The target is a BolA family protein from Profftella.

Target sequence: MLSYLILFIKKIMHIKSEFIKNHISSCINCLYINVQGKNKHFKLTIVSPIFLNKNYVERHKIIYSLLNEYIIENKIHALSIKTFTPEEFKN

Starting minibinder sequence: SQRMANRKEILEKIQRTLRMVASLIASAKSPQEKADYQRIFRKLQKAENMFKDLIEKELGAEPEDEAKDYVIEVLKELISLIKKYENQ

The two are predicted to dock like this:
Amino acid sequence: MLSYLILFIKKIMHIKSEFIKNHISSCINCLYINVQGKNKHFKLTIVSPIFLNKNYVERHKIIYSLLNEYIIENKIHALSIKTFTPEEFKN
Amino acid sequence: SQRMANRKEILEKIQRTLRMVASLIASAKSPQEKADYQRIFRKLQKAENMFKDLIEKELGAEPEDEAKDYVIEVLKELISLIKKYENQ
């Protein structure tokens, strides 16, 4: 009974910016991450050494791959993404 | 459409949950437990009607999000009550 109800909630729950933040932080090393938004529209600012020697397209592909499941499930409609290496963010 | 298929799936889950709560009402061991589950049953009936309207009237995303929020709150309350009476 409880497992059914918990899965039902998970199926219909709105995705929150805190969840996106925690998910990305669990997958990549973030010196800084900020996620703002609601109604399936989110703005992301991410500082991570994984962006070193990667261009704009490569960086966005990384972030989209981490969030693909939620985009497919219609829980994310729009992302505005800013990425920085730690060196870039200092400037 | 995928939206309408999702609404129908959620409606079916609400109806299944209504049957589960009806069983909890029937098995309640106290007037307080029975009253608590009867309150949940009425709330789930309201949620059922919201989703029937979403489907029948083909309402947009905003009413659907509101109905989903309501269902989540009712299900959380139901979980809390099940845990409460499980420990008695």
């Amino acid at each position: 009974m409880l497992s059914y109800l918990i899965l039902f909630i998970k199926k219909i729950m709105h995705i929150k910016s805190e969840f996106i933040k925690n998910h990305i932080s669990s997958c990549i090393n973030c010196l800084y991450i900020n996620v703002q938004g609601k109604n399936k529209h989110f703005k992301l600012t991410i500082v991570s050494p994984i962006f070193l020697n990667k261009n704009y397209v490569e960086r966005h592909k990384i972030i989209y791959s981490l969030l693909n499941e939620y985009i497919i499930e219609n829980k994310i409609h729009a992302l505005s993404i800013k990425t920085f290496t730690p060196e870039e963010f200092k400037n | 459409s995928q939206r309408m298929a999702n609404r129908k799936e959620i409606l079916e889950k609400i109806q299944r949950t209504l049957r589960m709560v009806a069983s909890l009402i029937a098995s309640a061991k106290s007037p307080q437990e029975k009253a608590d589950y009867q309150r949940i049953f009425r709330k789930l009936q309201k949620a059922e009607n919201m989703f029937k309207d979403l489907i029948e009237k083909e309402l947009g995303a905003e009413p659907e999000d509101e109905a989903k929020d309501y269902v989540i709150e009712v299900l959380k309350e139901l979980i809390s009550l099940i845990k409460k009476y499980e420990n008695q």

All structures and binding outcomes here are computed predictions, not laboratory measurements.

With p.Glu9Trp + p.Lys13Ile + p.Leu24Phe + p.Asp65Tyr, the binder is predicted to underperform the starting design, which remains the incumbent. In that design, binder helix 1 uses Glu9 for a salt bridge to target Lys11, Lys13 to contact target Tyr4, Phe8 and Lys11, and Leu24 to cover target Met1. On helix 3, Asp65 rests against target His14. The mutant cannot be placed reliably on the target. Trading charged side chains for bulky, more hydrophobic ones may be responsible, but no mutation can be singled out.

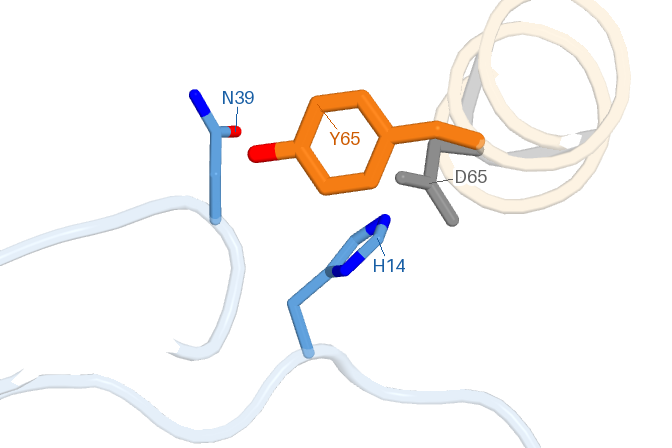
Binder p.Asp65Tyr overlaid on the earlier pose, with the old side chain in gray, the new one in orange, and target His14 and Asn39 in blue. Only one of the repeated predictions is pictured each time, with dashes for its possible hydrogen bonds; only those that persist from model to model count as bonds in the text.

Flag on p.Asp65Gln: a possible loss of predicted affinity. Glutamine removes the charge beside target His14 and lengthens the side chain, and this alone leaves the binding mode uncertain. Binder position 65 is evidently sensitive, though its original contact does not explain why.

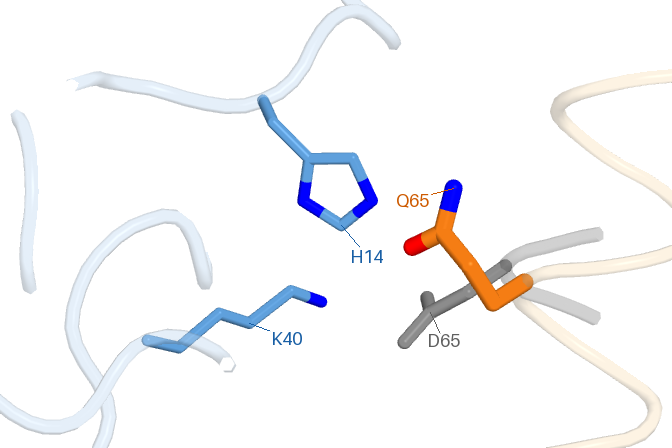
Binder p.Asp65Gln with target His14 and Lys40.

The modeled outcome of p.Lys68Arg + p.Asp69Glu + p.Val71Thr + p.Ile82Leu is an about equally stable complex, so the incumbent stays. On binder helix 3, Arg68 hydrogen-bonds to the backbone of target Ile12, which lysine only grazed, but brings its positive charge near target Lys40. Binder Glu69 touches target His14 without aspartate's hydrogen bond, and Thr71 keeps target Ile12 but gives up Phe8. Binder Leu82 covers target Met1 and Leu2 as isoleucine did. Gains and losses may cancel.

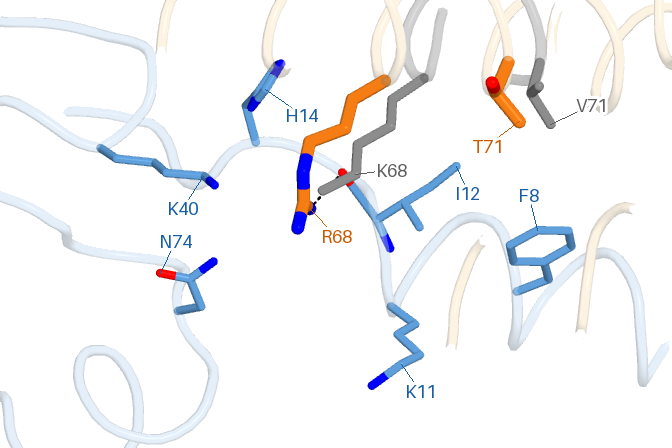
Binder p.Lys68Arg + p.Val71Thr with target Phe8, Lys11, Ile12, His14, Lys40 and Asn74.

Modeled next is p.Arg16His + p.Ser27Lys + p.Asp65Asn + p.Glu73Asp, which appears to enhance binding and becomes the incumbent. The pose shifts, and binder Asn65 leaves target His14 to hydrogen-bond with the backbone of target Tyr70. Binder His16 retains the packing on target Tyr4, while binder Lys27 and Asp73 have no steady partners. Elsewhere, binder Asn6 and Ile10 gain target Ile15 and binder Ala61 reaches target Phe19, at the cost of packing on target Lys11 and a backbone hydrogen bond to Tyr4. The new hydrophobic contacts plausibly help, but the credit belongs to the whole set.

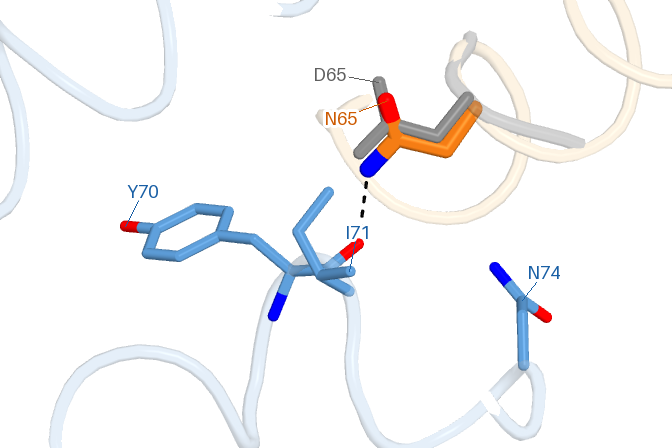
Binder p.Asp65Asn with target Tyr70, Ile71 and Asn74, the old binder overlaid on the new pose.

For mutant p.Thr17Glu + p.Glu66Ser, predicted binding is greatly diminished. Binder Thr17, on helix 1, only brushes target Tyr4, Leu5 and Phe8, whereas glutamate presses against them. Binder Ser66 loses a faint contact with target Asn74. Binder Ile14 also comes off target Phe8, and binder Asn6 and Ile10 come off target Ile15. A likely cause is the larger, charged residue at position 17 intruding on a hydrophobic patch, although that mutation is not isolated.

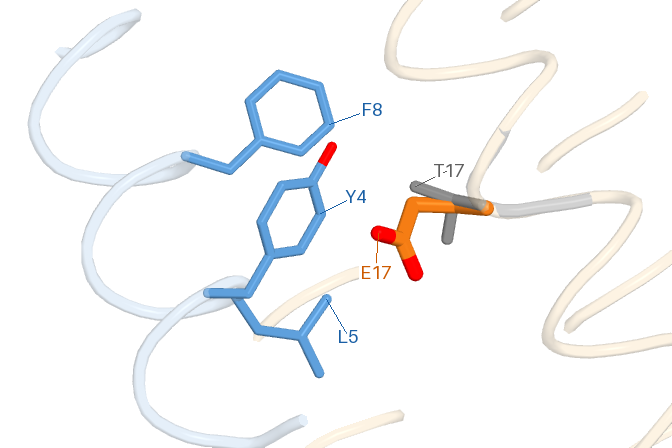
Binder p.Thr17Glu with target Tyr4, Leu5 and Phe8, the old binder overlaid on the new pose.

In the p.Arg3Tyr + p.Glu66Leu mutant, predicted recognition of the target is poorer. Neither new side chain, on helix 1 or helix 3, holds a steady target contact, yet the binder's recently gained packing on target Ile15 and Phe19 is lost. The local contacts do not explain this.

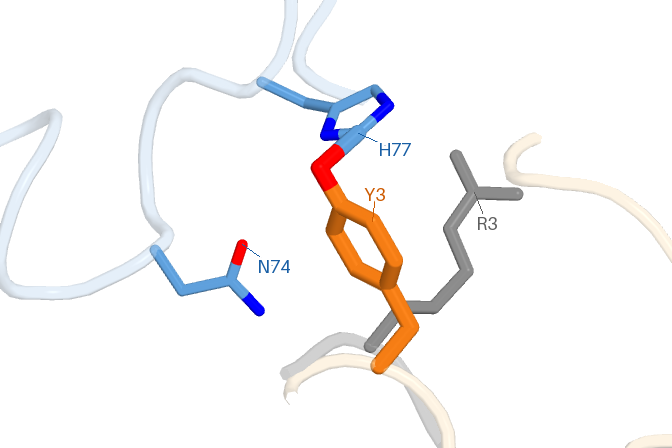
Binder p.Arg3Tyr with target Asn74 and His77, the old binder overlaid on the new pose.

With p.Asp69Asn + p.Ile82Val, the binder is predicted to perform like the incumbent, and neither mutation is kept. Binder Asn69 replaces a salt bridge to target Lys16 with a hydrogen bond and also touches target Lys40. The shorter Val82 keeps target Leu2 but no longer reaches Met1. Both positions seem to tolerate conservative changes.

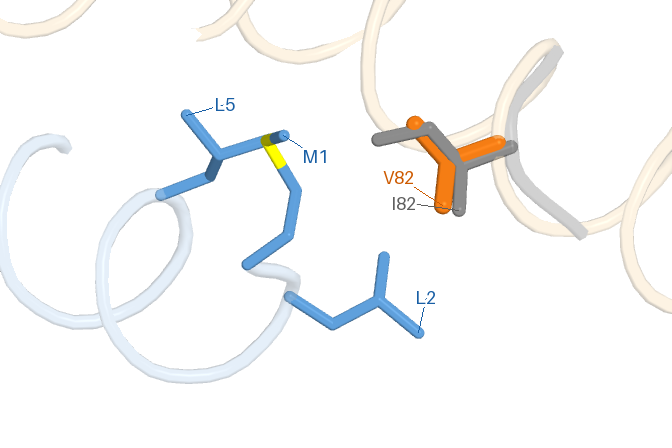
Binder p.Ile82Val with target Met1, Leu2 and Leu5.

Flag on p.Ala61Pro + p.Asn65Glu: a possible gain in predicted affinity, and the pair is carried forward. On binder helix 3, Pro61 lies against target Phe19 and Tyr70, where alanine reached only Phe19. Binder Glu65 exchanges the backbone hydrogen bond to target Tyr70 for a salt bridge with target Lys16 and packing on Phe19. Glutamate probably suits this site because its methylenes can meet the aromatic ring while its carboxylate reaches the lysine. Together the mutations outweigh a lost contact between binder Ile10 and target Ile12.

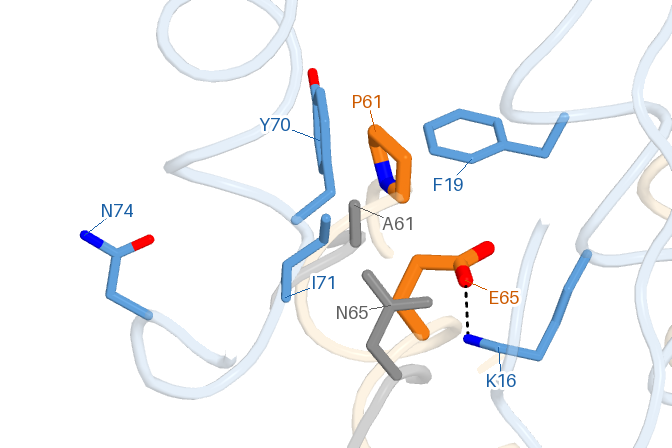
Binder p.Ala61Pro + p.Asn65Glu with target Lys16, Phe19, Tyr70, Ile71 and Asn74.

The computed outcome of p.Asp73Ile is essentially unchanged stability of the complex, so aspartate stays. In the incumbent, binder Asp73 now forms a salt bridge with target Lys40, which isoleucine hardly reaches. That bridge appears to contribute little, as is common for ion pairs that compete with water.

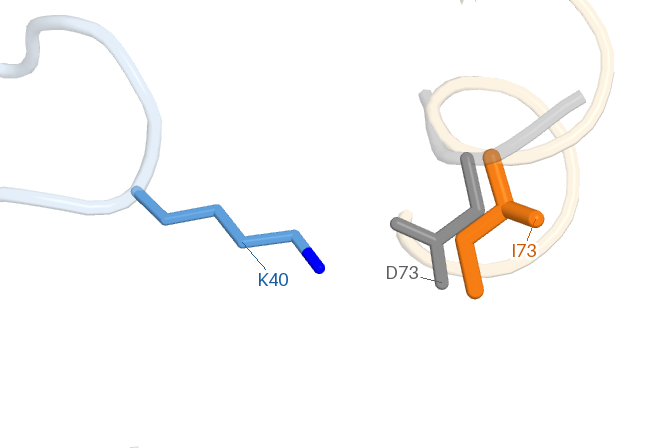
Binder p.Asp73Ile with target Lys40.

Modeled here is p.Glu9Gln + p.Thr17Phe + p.Glu66Trp + p.Leu75Trp, which appears to impair binding severely. No dependable pose emerges. The binder gives up the charge that pairs Glu9 with target Lys11, and large rings replace Thr17 and Leu75, which both face target Phe8. Binder Glu66 has no steady contact to lose. Crowding around target Phe8 is a reasonable inference, though the effects cannot be separated.

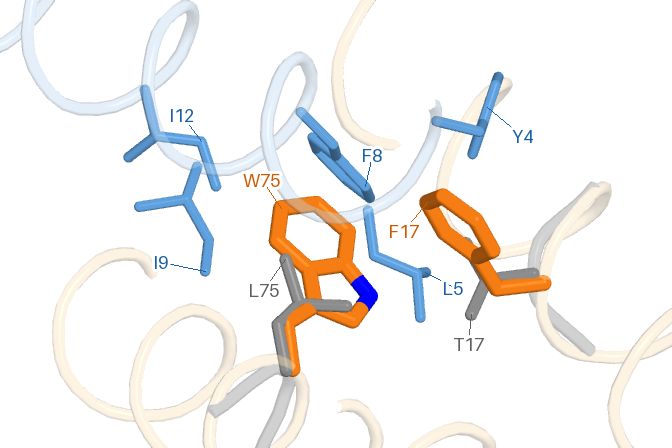
Binder p.Thr17Phe + p.Leu75Trp overlaid on the earlier pose, with target Tyr4, Leu5, Phe8, Ile9 and Ile12.

For mutant p.Glu66Lys, predicted binding is enhanced, making it the incumbent. Neither side chain at this helix 3 position holds a steady target contact, but the neighboring binder Glu65 gains packing on target Tyr70. The benefit is presumably indirect: a positive charge among binder Glu62, Glu65 and Asp69 may ease repulsion and steady this stretch of helix.

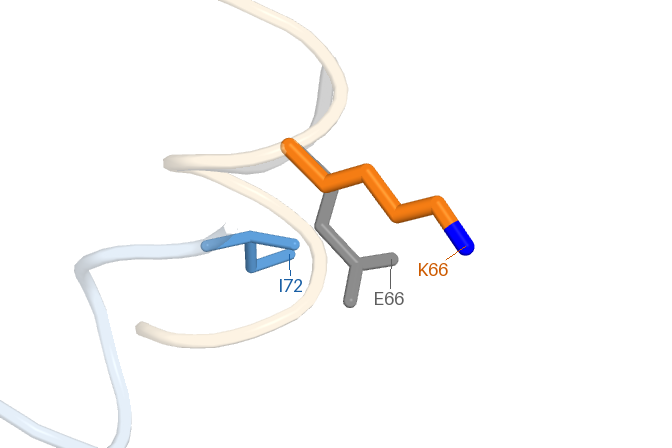
Binder p.Glu66Lys with target Ile72.

In the p.Ile14Leu mutant, predicted recognition is intact but no better, so isoleucine stays. Either isomer on binder helix 1 meets target Phe8, although with leucine, binder Val71 loses its contact with that ring. An aliphatic side chain of this size seems sufficient, whichever way it branches.

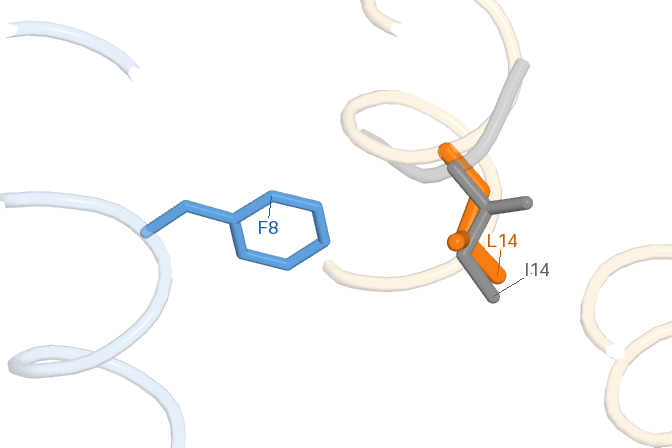
Binder p.Ile14Leu with target Phe8.

With p.Ile10Trp + p.Ile82Met, the binder is predicted to underperform the incumbent by a wide margin. Binder Ile10 normally fits against target Phe8 and Ile15, and binder Ile82 against target Met1 and Leu2, but the mutant has no well-defined placement. Since position 82 accepts leucine and valine in earlier mutants, the bulky indole at position 10 is the likelier cause, though methionine is not cleared.

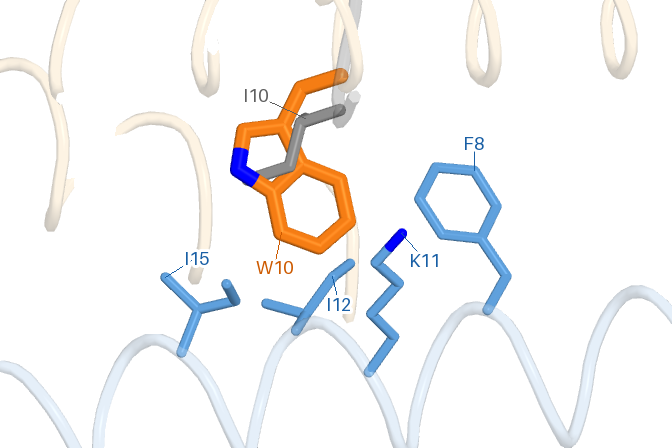
Binder p.Ile10Trp with target Phe8, Lys11, Ile12 and Ile15.

Flag on p.Leu24Gln + p.Leu78Val: probably no change in predicted affinity, and the incumbent stands. Binder Gln24 still touches target Met1, and binder Val78 still meets target Leu5, although binder Met20 loses that leucine. This end of the interface seems to absorb some added polarity and a small loss of volume.

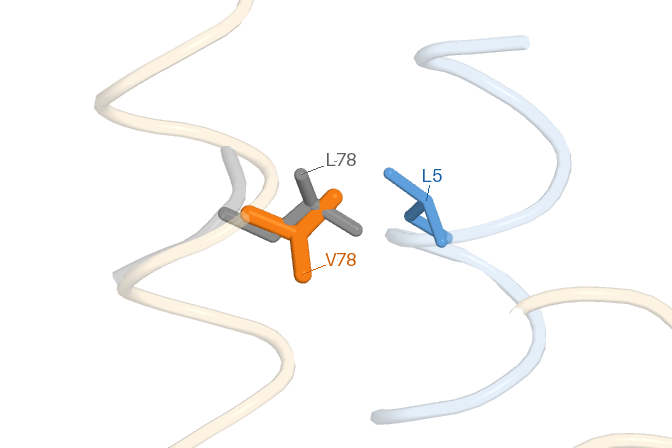
Binder p.Leu78Val with target Leu5.

The predicted outcome of p.Leu24Pro is a complex about as stable as before, and leucine is retained. Proline keeps the contact with target Met1, while binder Met20 and Lys83 lose target Leu5 and Leu2, respectively. Proline usually strains a helix, and the contacts do not explain why helix 1 tolerates it here.

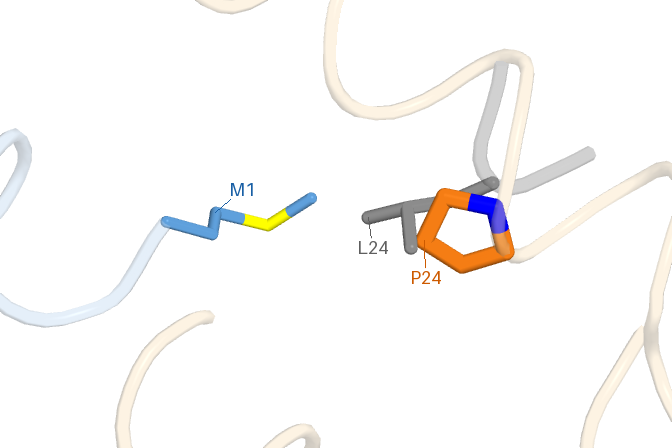
Binder p.Leu24Pro with target Met1.

Modeled in this case is p.Lys13Asn + p.Glu62Trp + p.Asp69Glu + p.Leu75Met, which appears to impair binding. Binder Asn13 keeps target Phe8 and hydrogen-bonds to Tyr4. Binder Trp62 extends from target Tyr70 onto Phe19, His23 and Glu69. The binder's own Glu69 bridges to target Lys40 as well as Lys16, and its Met75 preserves leucine's packing on target Phe8 and Ile9. Binder Pro61, however, loses target Tyr70, perhaps displaced by the tryptophan. The contacts otherwise look richer and do not account for the decline.

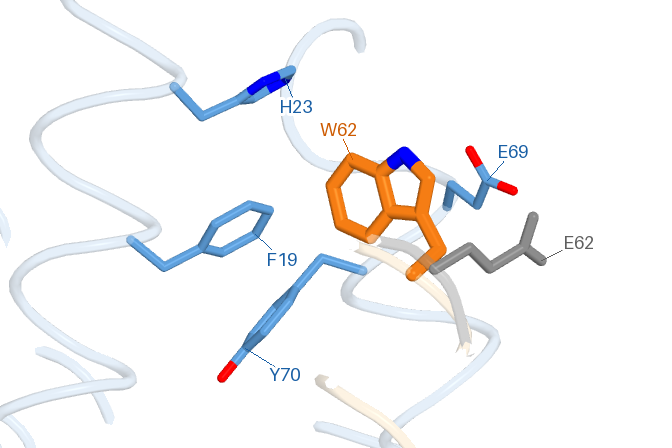
Binder p.Glu62Trp with target Phe19, His23, Glu69 and Tyr70.

The best design overall is the incumbent established by p.Glu66Lys, predicted to bind far better than the start. Relative to the starting sequence, it carries p.Arg16His + p.Ser27Lys + p.Ala61Pro + p.Asp65Glu + p.Glu66Lys + p.Glu73Asp.

Final sequence: SQRMANRKEILEKIQHTLRMVASLIAKAKSPQEKADYQRIFRKLQKAENMFKDLIEKELGPEPEEKAKDYVIDVLKELISLIKKYENQ

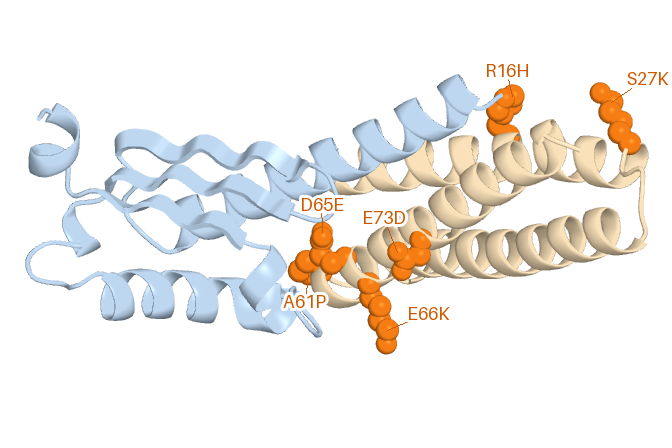
The whole final complex, with the target in pale blue, the binder in pale orange and side chains that differ from the start as orange spheres.

The predictions favor a binder that covers the target's hydrophobic N-terminal helix with medium-sized nonpolar side chains. Binder Ile10, Ile14, Val71 and Leu75 surround target Phe8, binder Ile72 meets target Ile12 and Met13, and binder Met20, Leu78, Ile79 and Ile82 cover the patch formed by target Met1, Leu2 and Leu5. They also favor reaching target Phe19 and Tyr70 with the binder's Pro61 and Glu65 pair, offering acidic side chains at binder positions 65 and 69 to target Lys16, and placing lysine at binder position 66. Binder positions 24 and 73 are permissive, while 14, 78 and 82 accept similar aliphatic residues.

The changes to avoid, judging from combined mutants, are large aromatics at binder positions 10 and 75 and bulk or charge at 17. Position 65 needs care, since glutamine alone is unfavorable in the starting design. Extra contacts by themselves do not ensure better predicted binding.